The target was single-stranded DNA-binding protein from Acidocella.

Target sequence: MADINQVELMGRLGSDAEIRTTQSGRDVASFSIATDTGWYDKDKGEWRKNLHWHKIVTFQPGLIGVLRDKGKKGVRVIVNGELSYRAWRKDGETTDRSEAEIIVGNDGGINFIDRDRAEPA

Starting nanobody binder, numbered sequentially along its chain: QVQLVESGGGPVEAGGSLRLSCAASGRLFSDDFMAWFRQAPGKEREFLSVLPLSSSKASIADSVKGRFTMSRDPAKITVYLQMNGLKPEDTAVYYCAAGWWPDDSDYVKPSDVTDWGQGTQVTVSS

Modelled complex:
């Protein structure tokens, strides 16, 4: 039985999705989403934000195609993927740095909530 | 996509007042904002005011503070820009905007805007 590594997030893109080609020739898309787990402040009549940023990465060609068209700043998505940590070391340092990423593979997905087909492709 | 339609523009004499309206149709999230910008000929769009849809308090750009105020219909489908003490330098096309920002700010960049209205002309004569 395989272990479980599943992350589900709902949030909004902080900037347009970025598509790059790796040295091996594989395309990759990445973007960050903001999740707001804040609350309504009844005394002030306003929302109190509690924002967290999450980096999303996918190598799936179908999702990359959709992101090229629809992956615009402010779009709301539901992301299902795996938590992954990318280790790296800055030149001259002896301590590894670690950055969390959410990898969306075949078993995951990106579902768009906004109706962004009203924008020209 | 939300449709934004501005109205209330037109000619006005210096010192006069105008009230611009922007009707929004379509879907807006409760964490969106609505905003006013203007663009004089040959200039970049200038931020004037913003109202988060989750708030009752608008932020106003310093350049028009004291003369312009932004408000919203309680039904949350229409926003207004009340412009008092108008000057010839206020002549511009005025744009309604909707969007979202990740940061709490009293200023909106054009890159934060997801939807623009077509604009309404305000012409202030002396």
């Amino acid at each position: 039985m395989a272990d479980i590594n599943q992350v589900e997030l709902m949030g909004r893109l902080g900037s347009d999705a970025e598509i790059r080609t790796t040295q091996s020739g594989r395309d990759v898309a990445s973007f960050s989403i903001a999740t707001d787990t804040g609350w309504y402040d009844k005394d002030k009549g306003e929302w109190r934000k509690n924002l967290h940023w999450h980096k999303i990465v996918t190598f799936q060609p179908g999702l990359i195609g959709v992101l090229r068209d629809k992956g615009k700043k402010g779009v709301r998505v539901i992301v299902n993927g795996e938590l992954s940590y990318r280790a790296w070391r800055k030149d001259g340092e002896t301590t590894d740095r670690s950055e969390a990423e959410i990898i969306v593979g075949n078993d995951g997905g990106i579902n768009f909530i906004d109706r962004d087909r009203a924008e020209p492709a | 996509q939300v449709q934004l339609v501005e109205s209330g523009g037109g000619p006005v004499e210096a010192g006069g007042s105008l009230r611009l309206s922007c009707a929004a149709s379509g879907r807006l999230f409760s964490d969106d904002f609505m905003a006013w910008f203007r663009q004089a000929p040959g200039k970049e769009r200038e931020f004037l005011s913003v109202l988060p849809l989750s708030s009752s308090k608008a932020s106003i750009a310093d350049s028009v503070k004291g003369r312009f105020t932004m408000s919203r219909d309680p039904a949350k489908i229409t926003v207004y820009l009340q412009m008092n003490g108008l000057k010839p330098e206020d002549t511009a096309v005025y744009y309604c905007a909707a969007g979202w920002w990740p940061d709490d700010s009293d200023y909106v960049k054009p890159s934060d805007v997801t939807d623009w209205g077509q604009g309404t002309q305000v012409t202030v004569s002396s």

All structures and binding outcomes described here were predicted by computer, and none was measured.

In round 1, P102F+D104G was expected to weaken binding greatly. In the binder's CDR3 loop, P102 had rested against target W53, and D104 had formed a salt bridge with target K49. The variant could not be placed reliably on the target. Losing a rigid proline and gaining a flexible glycine may have loosened the loop. The starting design remained the template.

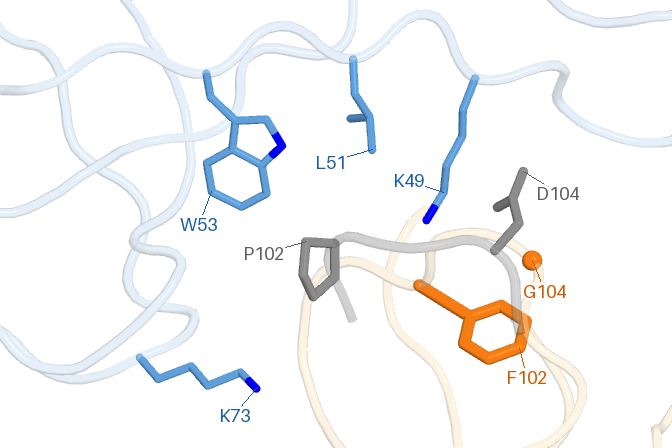
P102F+D104G overlaid on the template pose near target K49, L51, W53 and K73, with old side chains gray, new ones orange and target residues blue. The close-ups each come from a single predicted structure, whose polar contacts are dashed; the text counts only contacts that most of the models share.

In round 2, introducing F29S+D32T+D103G was predicted to weaken binding sharply. In CDR1, binder F29 had packed against target R12, R76 and I113, and binder D32 had paired with target R12. Binder D103, in CDR3, had only grazed target K49. No dependable binding mode emerged, plausibly because an aromatic ring and a complementary charge were removed together.

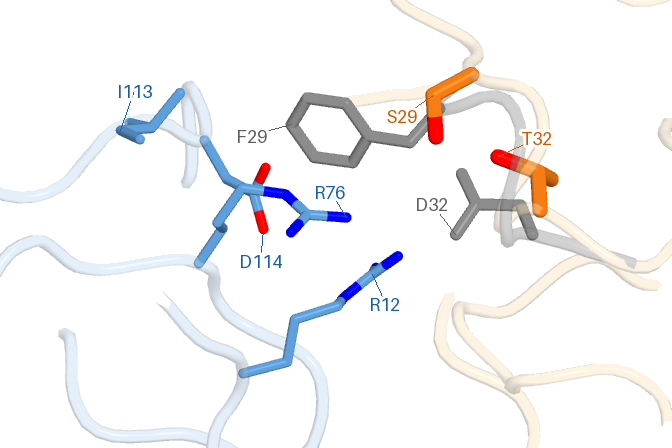
F29S+D32T overlaid on the template pose beside target R12, R76 and I113.

In round 3, P102M compromised predicted affinity. The binder's proline had contacted target W53, whereas the methionine variant had no well-defined position. Proline both restricts the backbone and fits well against aromatic rings, and a flexible methionine may have served neither purpose as well.

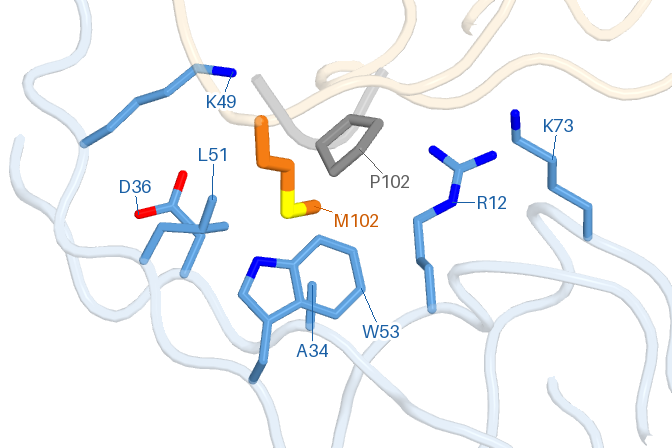
P102M with target residues including K49, L51 and W53.

In round 4, R27Y was expected to leave the complex essentially unchanged. Binder R27, in CDR1, had made no stable target contact, while tyrosine lay against target R115. The added packing brought no evident benefit, and the edit was not kept.

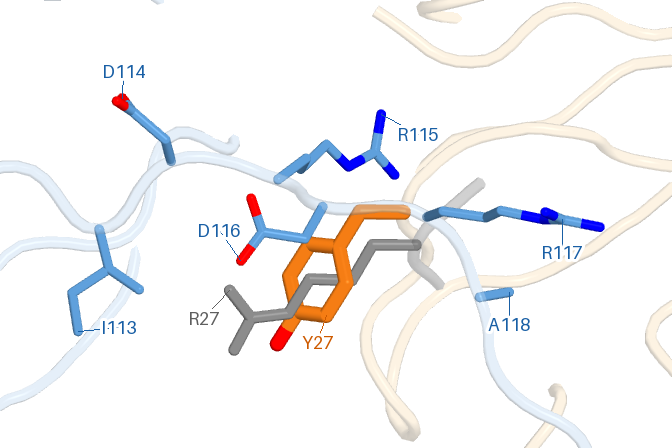
R27Y beside target residues I113 to A118.

In round 5, D104E was expected to weaken binding. Binder D104 had packed against target K49 and paired with its charge. Glutamate kept the negative charge and added only a methylene group, yet the variant's placement was uncertain, so contacts could not explain the loss.

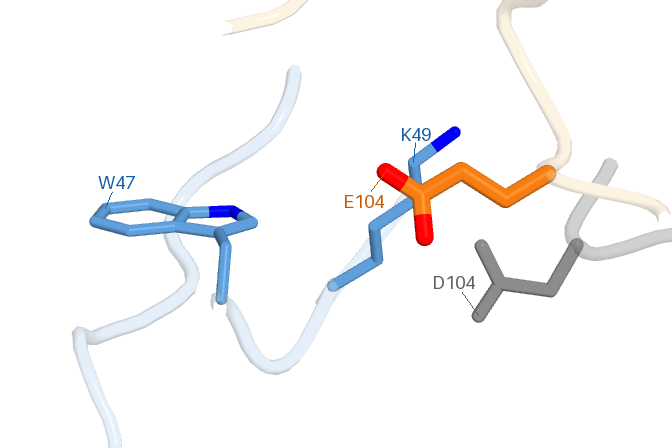
D104E overlaid on the template pose near target W47 and K49.

In round 6, introducing F29W was predicted to improve binding greatly. Tryptophan kept the phenylalanine's contacts with target R12, R76 and I113 and also reached target R115, which gained a backbone hydrogen bond from binder R27. The larger indole ring probably offered more surface to these arginines, whose flat, charged ends favor aromatic faces. This variant became the template.

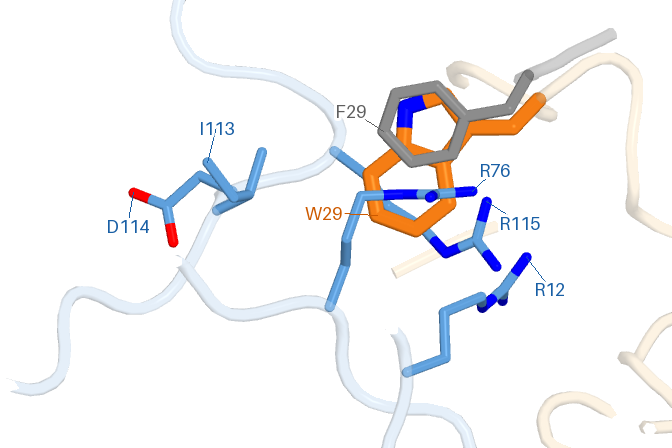
F29W among target R12, R76, I113 and R115.

In round 7, R27Y left the new template's predicted affinity about the same. Arginine and tyrosine each packed against target R115 and hydrogen-bonded to it through the binder backbone, suggesting that either side chain served here. The template retained R27.

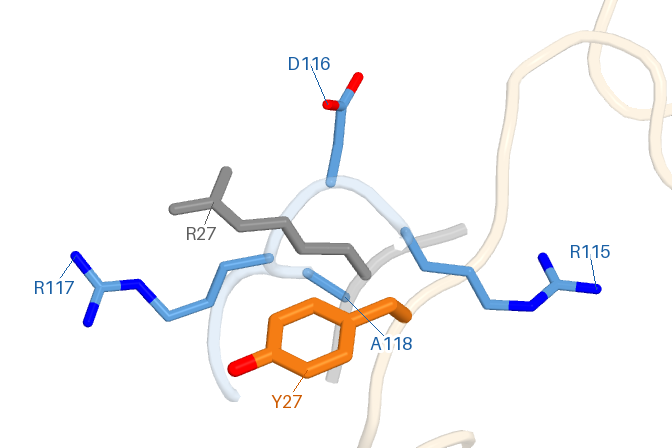
R27Y alongside target R115, D116, R117 and A118.

In round 8, W29Y+S111E was expected to weaken the complex substantially. Binder Y29 hydrogen-bonded to the backbone of target R76 and I113 but no longer packed against I113. Binder position 111, in CDR3, only brushed target K73 before and after. The binder shifted, exchanging its R27 bond to target R115 for a backbone bond between its L28 and target D116. The new bonds apparently did not compensate, although the edits' effects could not be separated.

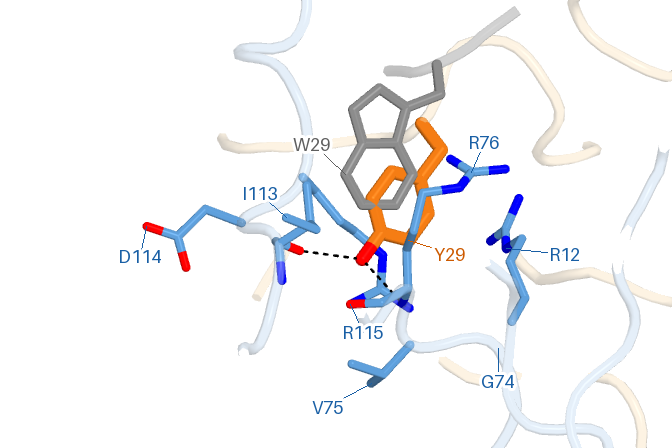
W29Y with target R12, R76, I113 and R115.

In round 9, G26N+D104T was expected to improve binding. In CDR1, binder G26 had lacked a stable contact, whereas asparagine packed against target R115 and binder R27 ceased to do so. Binder D104 had touched target K49, but threonine had no consistent partner. The CDR1 contact may have outweighed that loss, though neither edit was tested alone. Both entered the template.

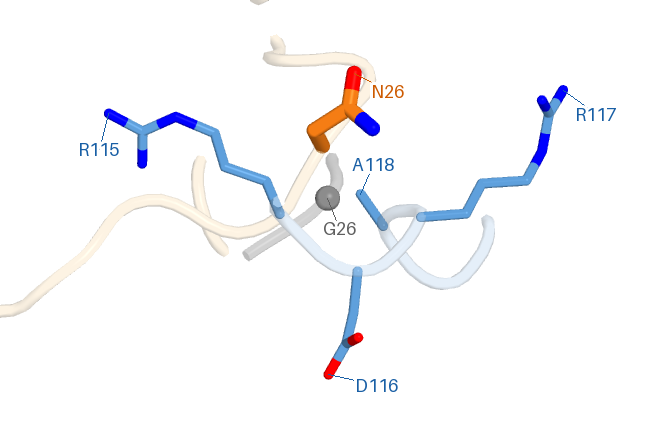
G26N next to target R115, D116, R117 and A118.

In round 10, introducing D31E+S111W was predicted to weaken binding severely. Binder D31, in CDR1, had formed salt bridges with target R12 and R76, and the backbone of binder S111 had hydrogen-bonded to target K73. No reliable complex was obtained. The longer acid may have fitted the arginines poorly, or the bulky tryptophan may have disturbed CDR3.

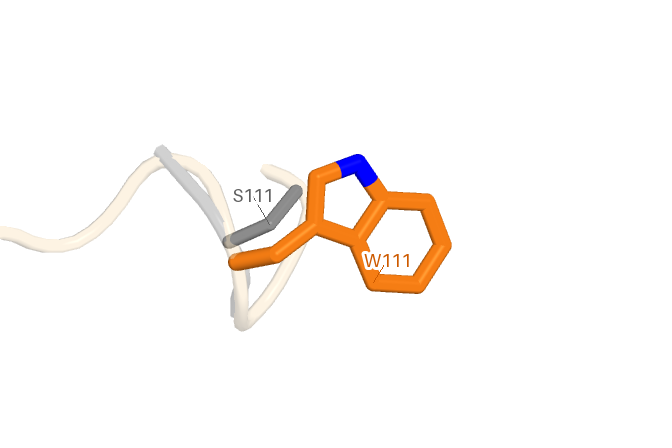
S111W overlaid on the template pose, with no target residue near enough to be drawn.

In round 11, R27Y+W101S+T104D boosted predicted affinity. Binder Y27 kept the backbone pairing with target D116, gave up the bond to target R115 and lay along target D116, R117 and A118. In CDR3, W101S traded packing against target W53 and K73 for a backbone hydrogen bond to target K49, while the restored binder D104 formed a salt bridge with that lysine. Binder W100 lost contact with target L13. R27Y alone had been neutral on earlier templates, and the gain could not be assigned to any one edit. All three were carried forward.

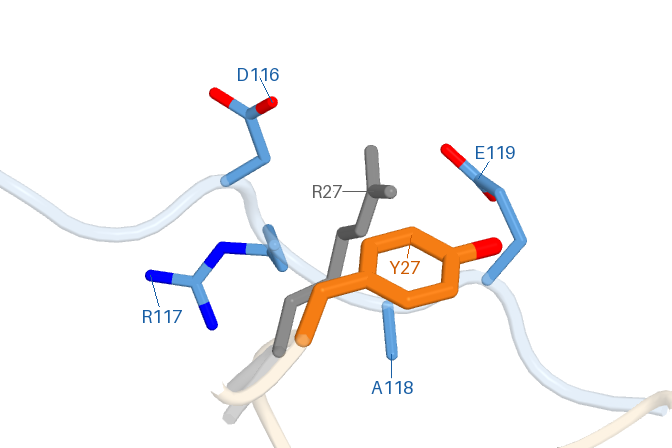
R27Y beside target D116, R117, A118 and E119.

In round 12, W29Y+D31I was expected to weaken the complex greatly. Binder W29 had rested against target R12, R76 and R115, and binder D31 had paired with target R12 and R76. The variant's placement was unresolved. A smaller ring and an uncharged isoleucine probably suited this basic patch poorly.

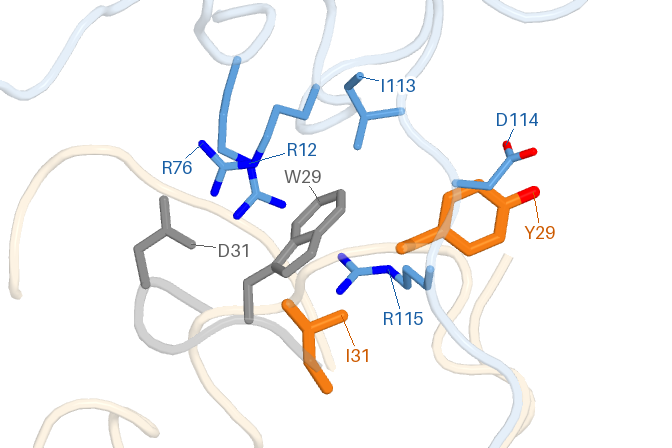
W29Y+D31I overlaid on the template pose near target R12, R76 and R115.

In round 13, Y27W+S101E was expected to weaken binding. Binder W27 gained a backbone bond to target R115 but lost the packing against target R117. Binder E101 formed a salt bridge with target K73 in place of serine's backbone bond to target K49, and binder S111 lost its bond to target K73. The new charge pair apparently did not offset the losses.

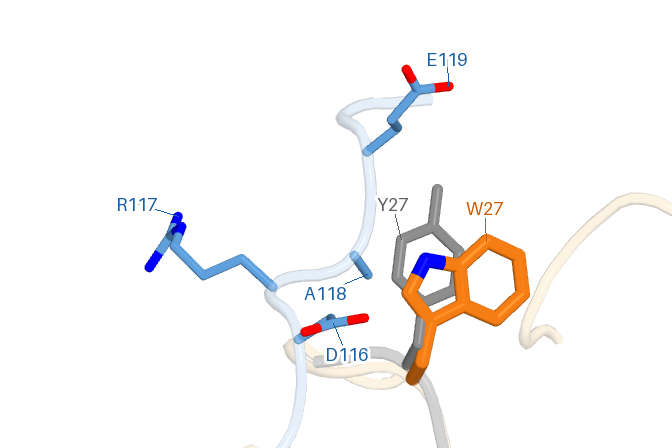
Y27W with target residues D116 to E119.

In round 14, introducing W100T was predicted to weaken binding sharply. Binder W100, in CDR3, had covered target R12, A34 and G74, and without it no trustworthy binding mode was found. Small residues such as alanine and glycine leave room for a broad ring, and threonine was probably too short to fill that space.

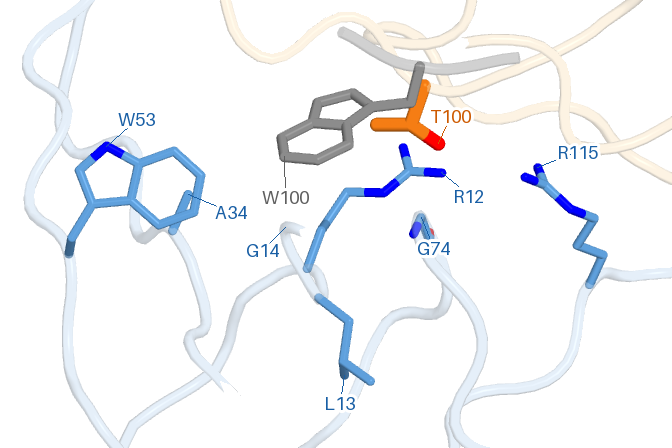
W100T overlaid on the template pose near target R12, L13, A34 and G74.

In round 15, D31Y+W100R+P102A severely compromised predicted affinity. The edits removed the binder's acid facing target R12 and R76, its ring over target A34 and G74, and its proline contacting target K49 and W53. The new contacts could not be established, but an arginine near target R12 may have added charge repulsion.

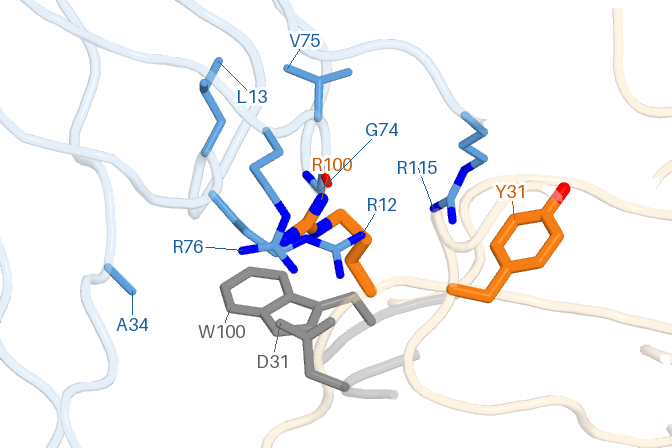
D31Y+W100R overlaid on the template pose near target R12, A34, G74 and R76.

In round 16, Y27F+L28N was expected to weaken the complex substantially. Binder F27 touched target R115 instead of following target D116 to A118. Binder L28 had only skimmed target R115, whereas asparagine bonded to the backbone of target D116 and packed against target R117. Binder T114 and D115 gained polar contacts with target R115, but binder S25, N26 and S111 lost interactions with target A118, R115 and K73, respectively. Disrupted backbone pairing along CDR1 was a plausible cause, and either edit could have produced it.

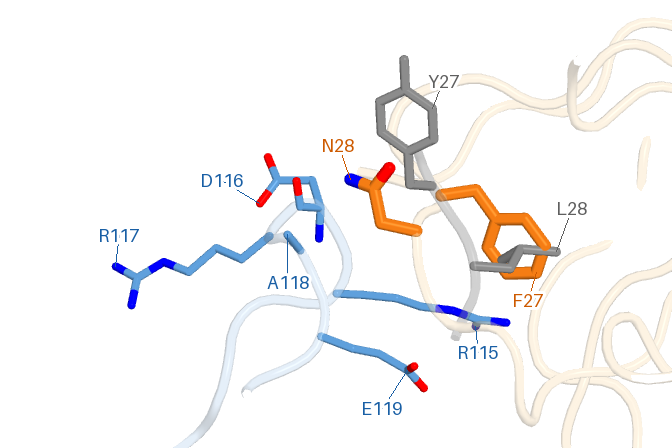
Y27F+L28N beside target residues R115 to E119.

In round 17, W29F+D31W was expected to weaken binding greatly. W29F reversed the favorable edit of round 6, shrinking the ring against target R12, R76 and R115, while D31W removed the charge paired with target R12 and R76. The variant could not be positioned with confidence, and both changes probably contributed.

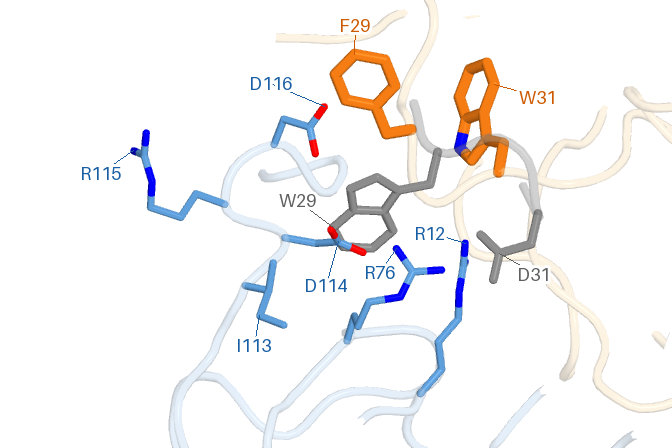
W29F+D31W with target R12, R76, I113 and R115.

In round 18, introducing Y27W+D104Y+D112S was predicted to weaken binding severely. Binder W27 lost the backbone pairing with target D116 and only grazed target R115 and R117. In CDR3, binder Y104 still touched target K49 but could not form a salt bridge, and D112S removed the salt bridge to target K73. Backbone bonds from binder S25, S101 and S111 also disappeared, suggesting that both loops had loosened their hold. The template was unchanged.

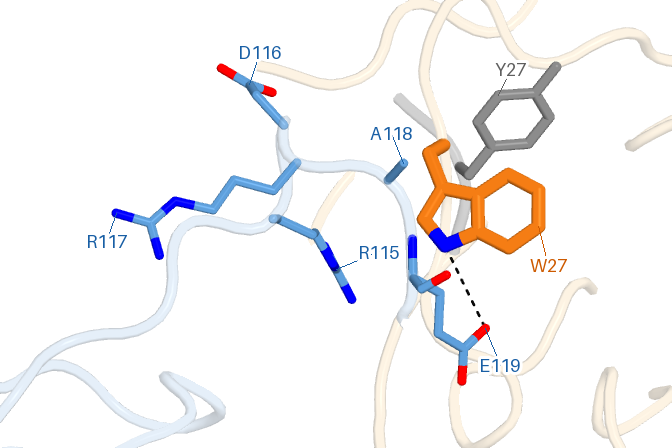
Y27W near target residues R115 to E119.

The best design overall came from round 11. It differed from the start by G26N+R27Y+F29W+W101S and was predicted to bind far better, with a confidently modelled interface.

Final binder sequence: QVQLVESGGGPVEAGGSLRLSCAASNYLWSDDFMAWFRQAPGKEREFLSVLPLSSSKASIADSVKGRFTMSRDPAKITVYLQMNGLKPEDTAVYYCAAGWSPDDSDYVKPSDVTDWGQGTQVTVSS

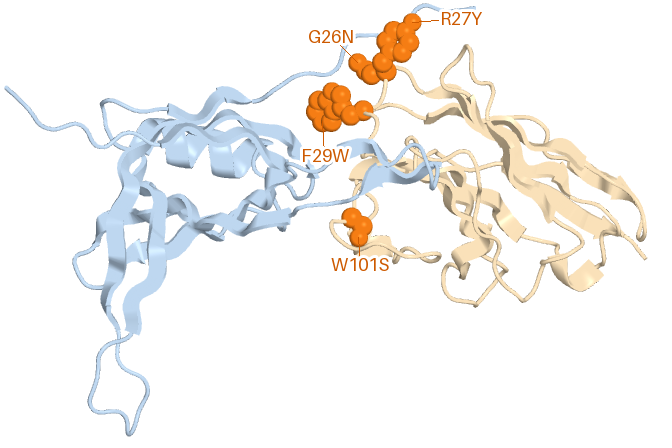
The whole final complex, with the target pale blue, the binder pale orange and side chains that differ from the start as orange spheres.

Overall, the predictions favored a binder that met this target's arginines and lysines with broad aromatic rings and short acids. The clearest single-edit evidence supported tryptophan at binder position 29, against target R12, R76 and R115, and at position 100, over target R12, A34 and G74. Binder position 102 preferred proline to methionine beside target W53. Binder position 104 preferred aspartate to glutamate beside target K49, although threonine was tolerated alongside G26N. Binder D31 and D32 paired with the target's arginine cluster and binder D112 with target K73, but their value was inferred only from combined edits.

The favored design also ran binder S25, N26 and Y27 along target R115 to A118, combining backbone pairing with packing, and needed only serine at binder position 101. The predictions argued against shrinking the tryptophans at binder positions 29 and 100, replacing P102 or D31, and disturbing the CDR1 backbone pairing, even in exchange for new polar contacts elsewhere.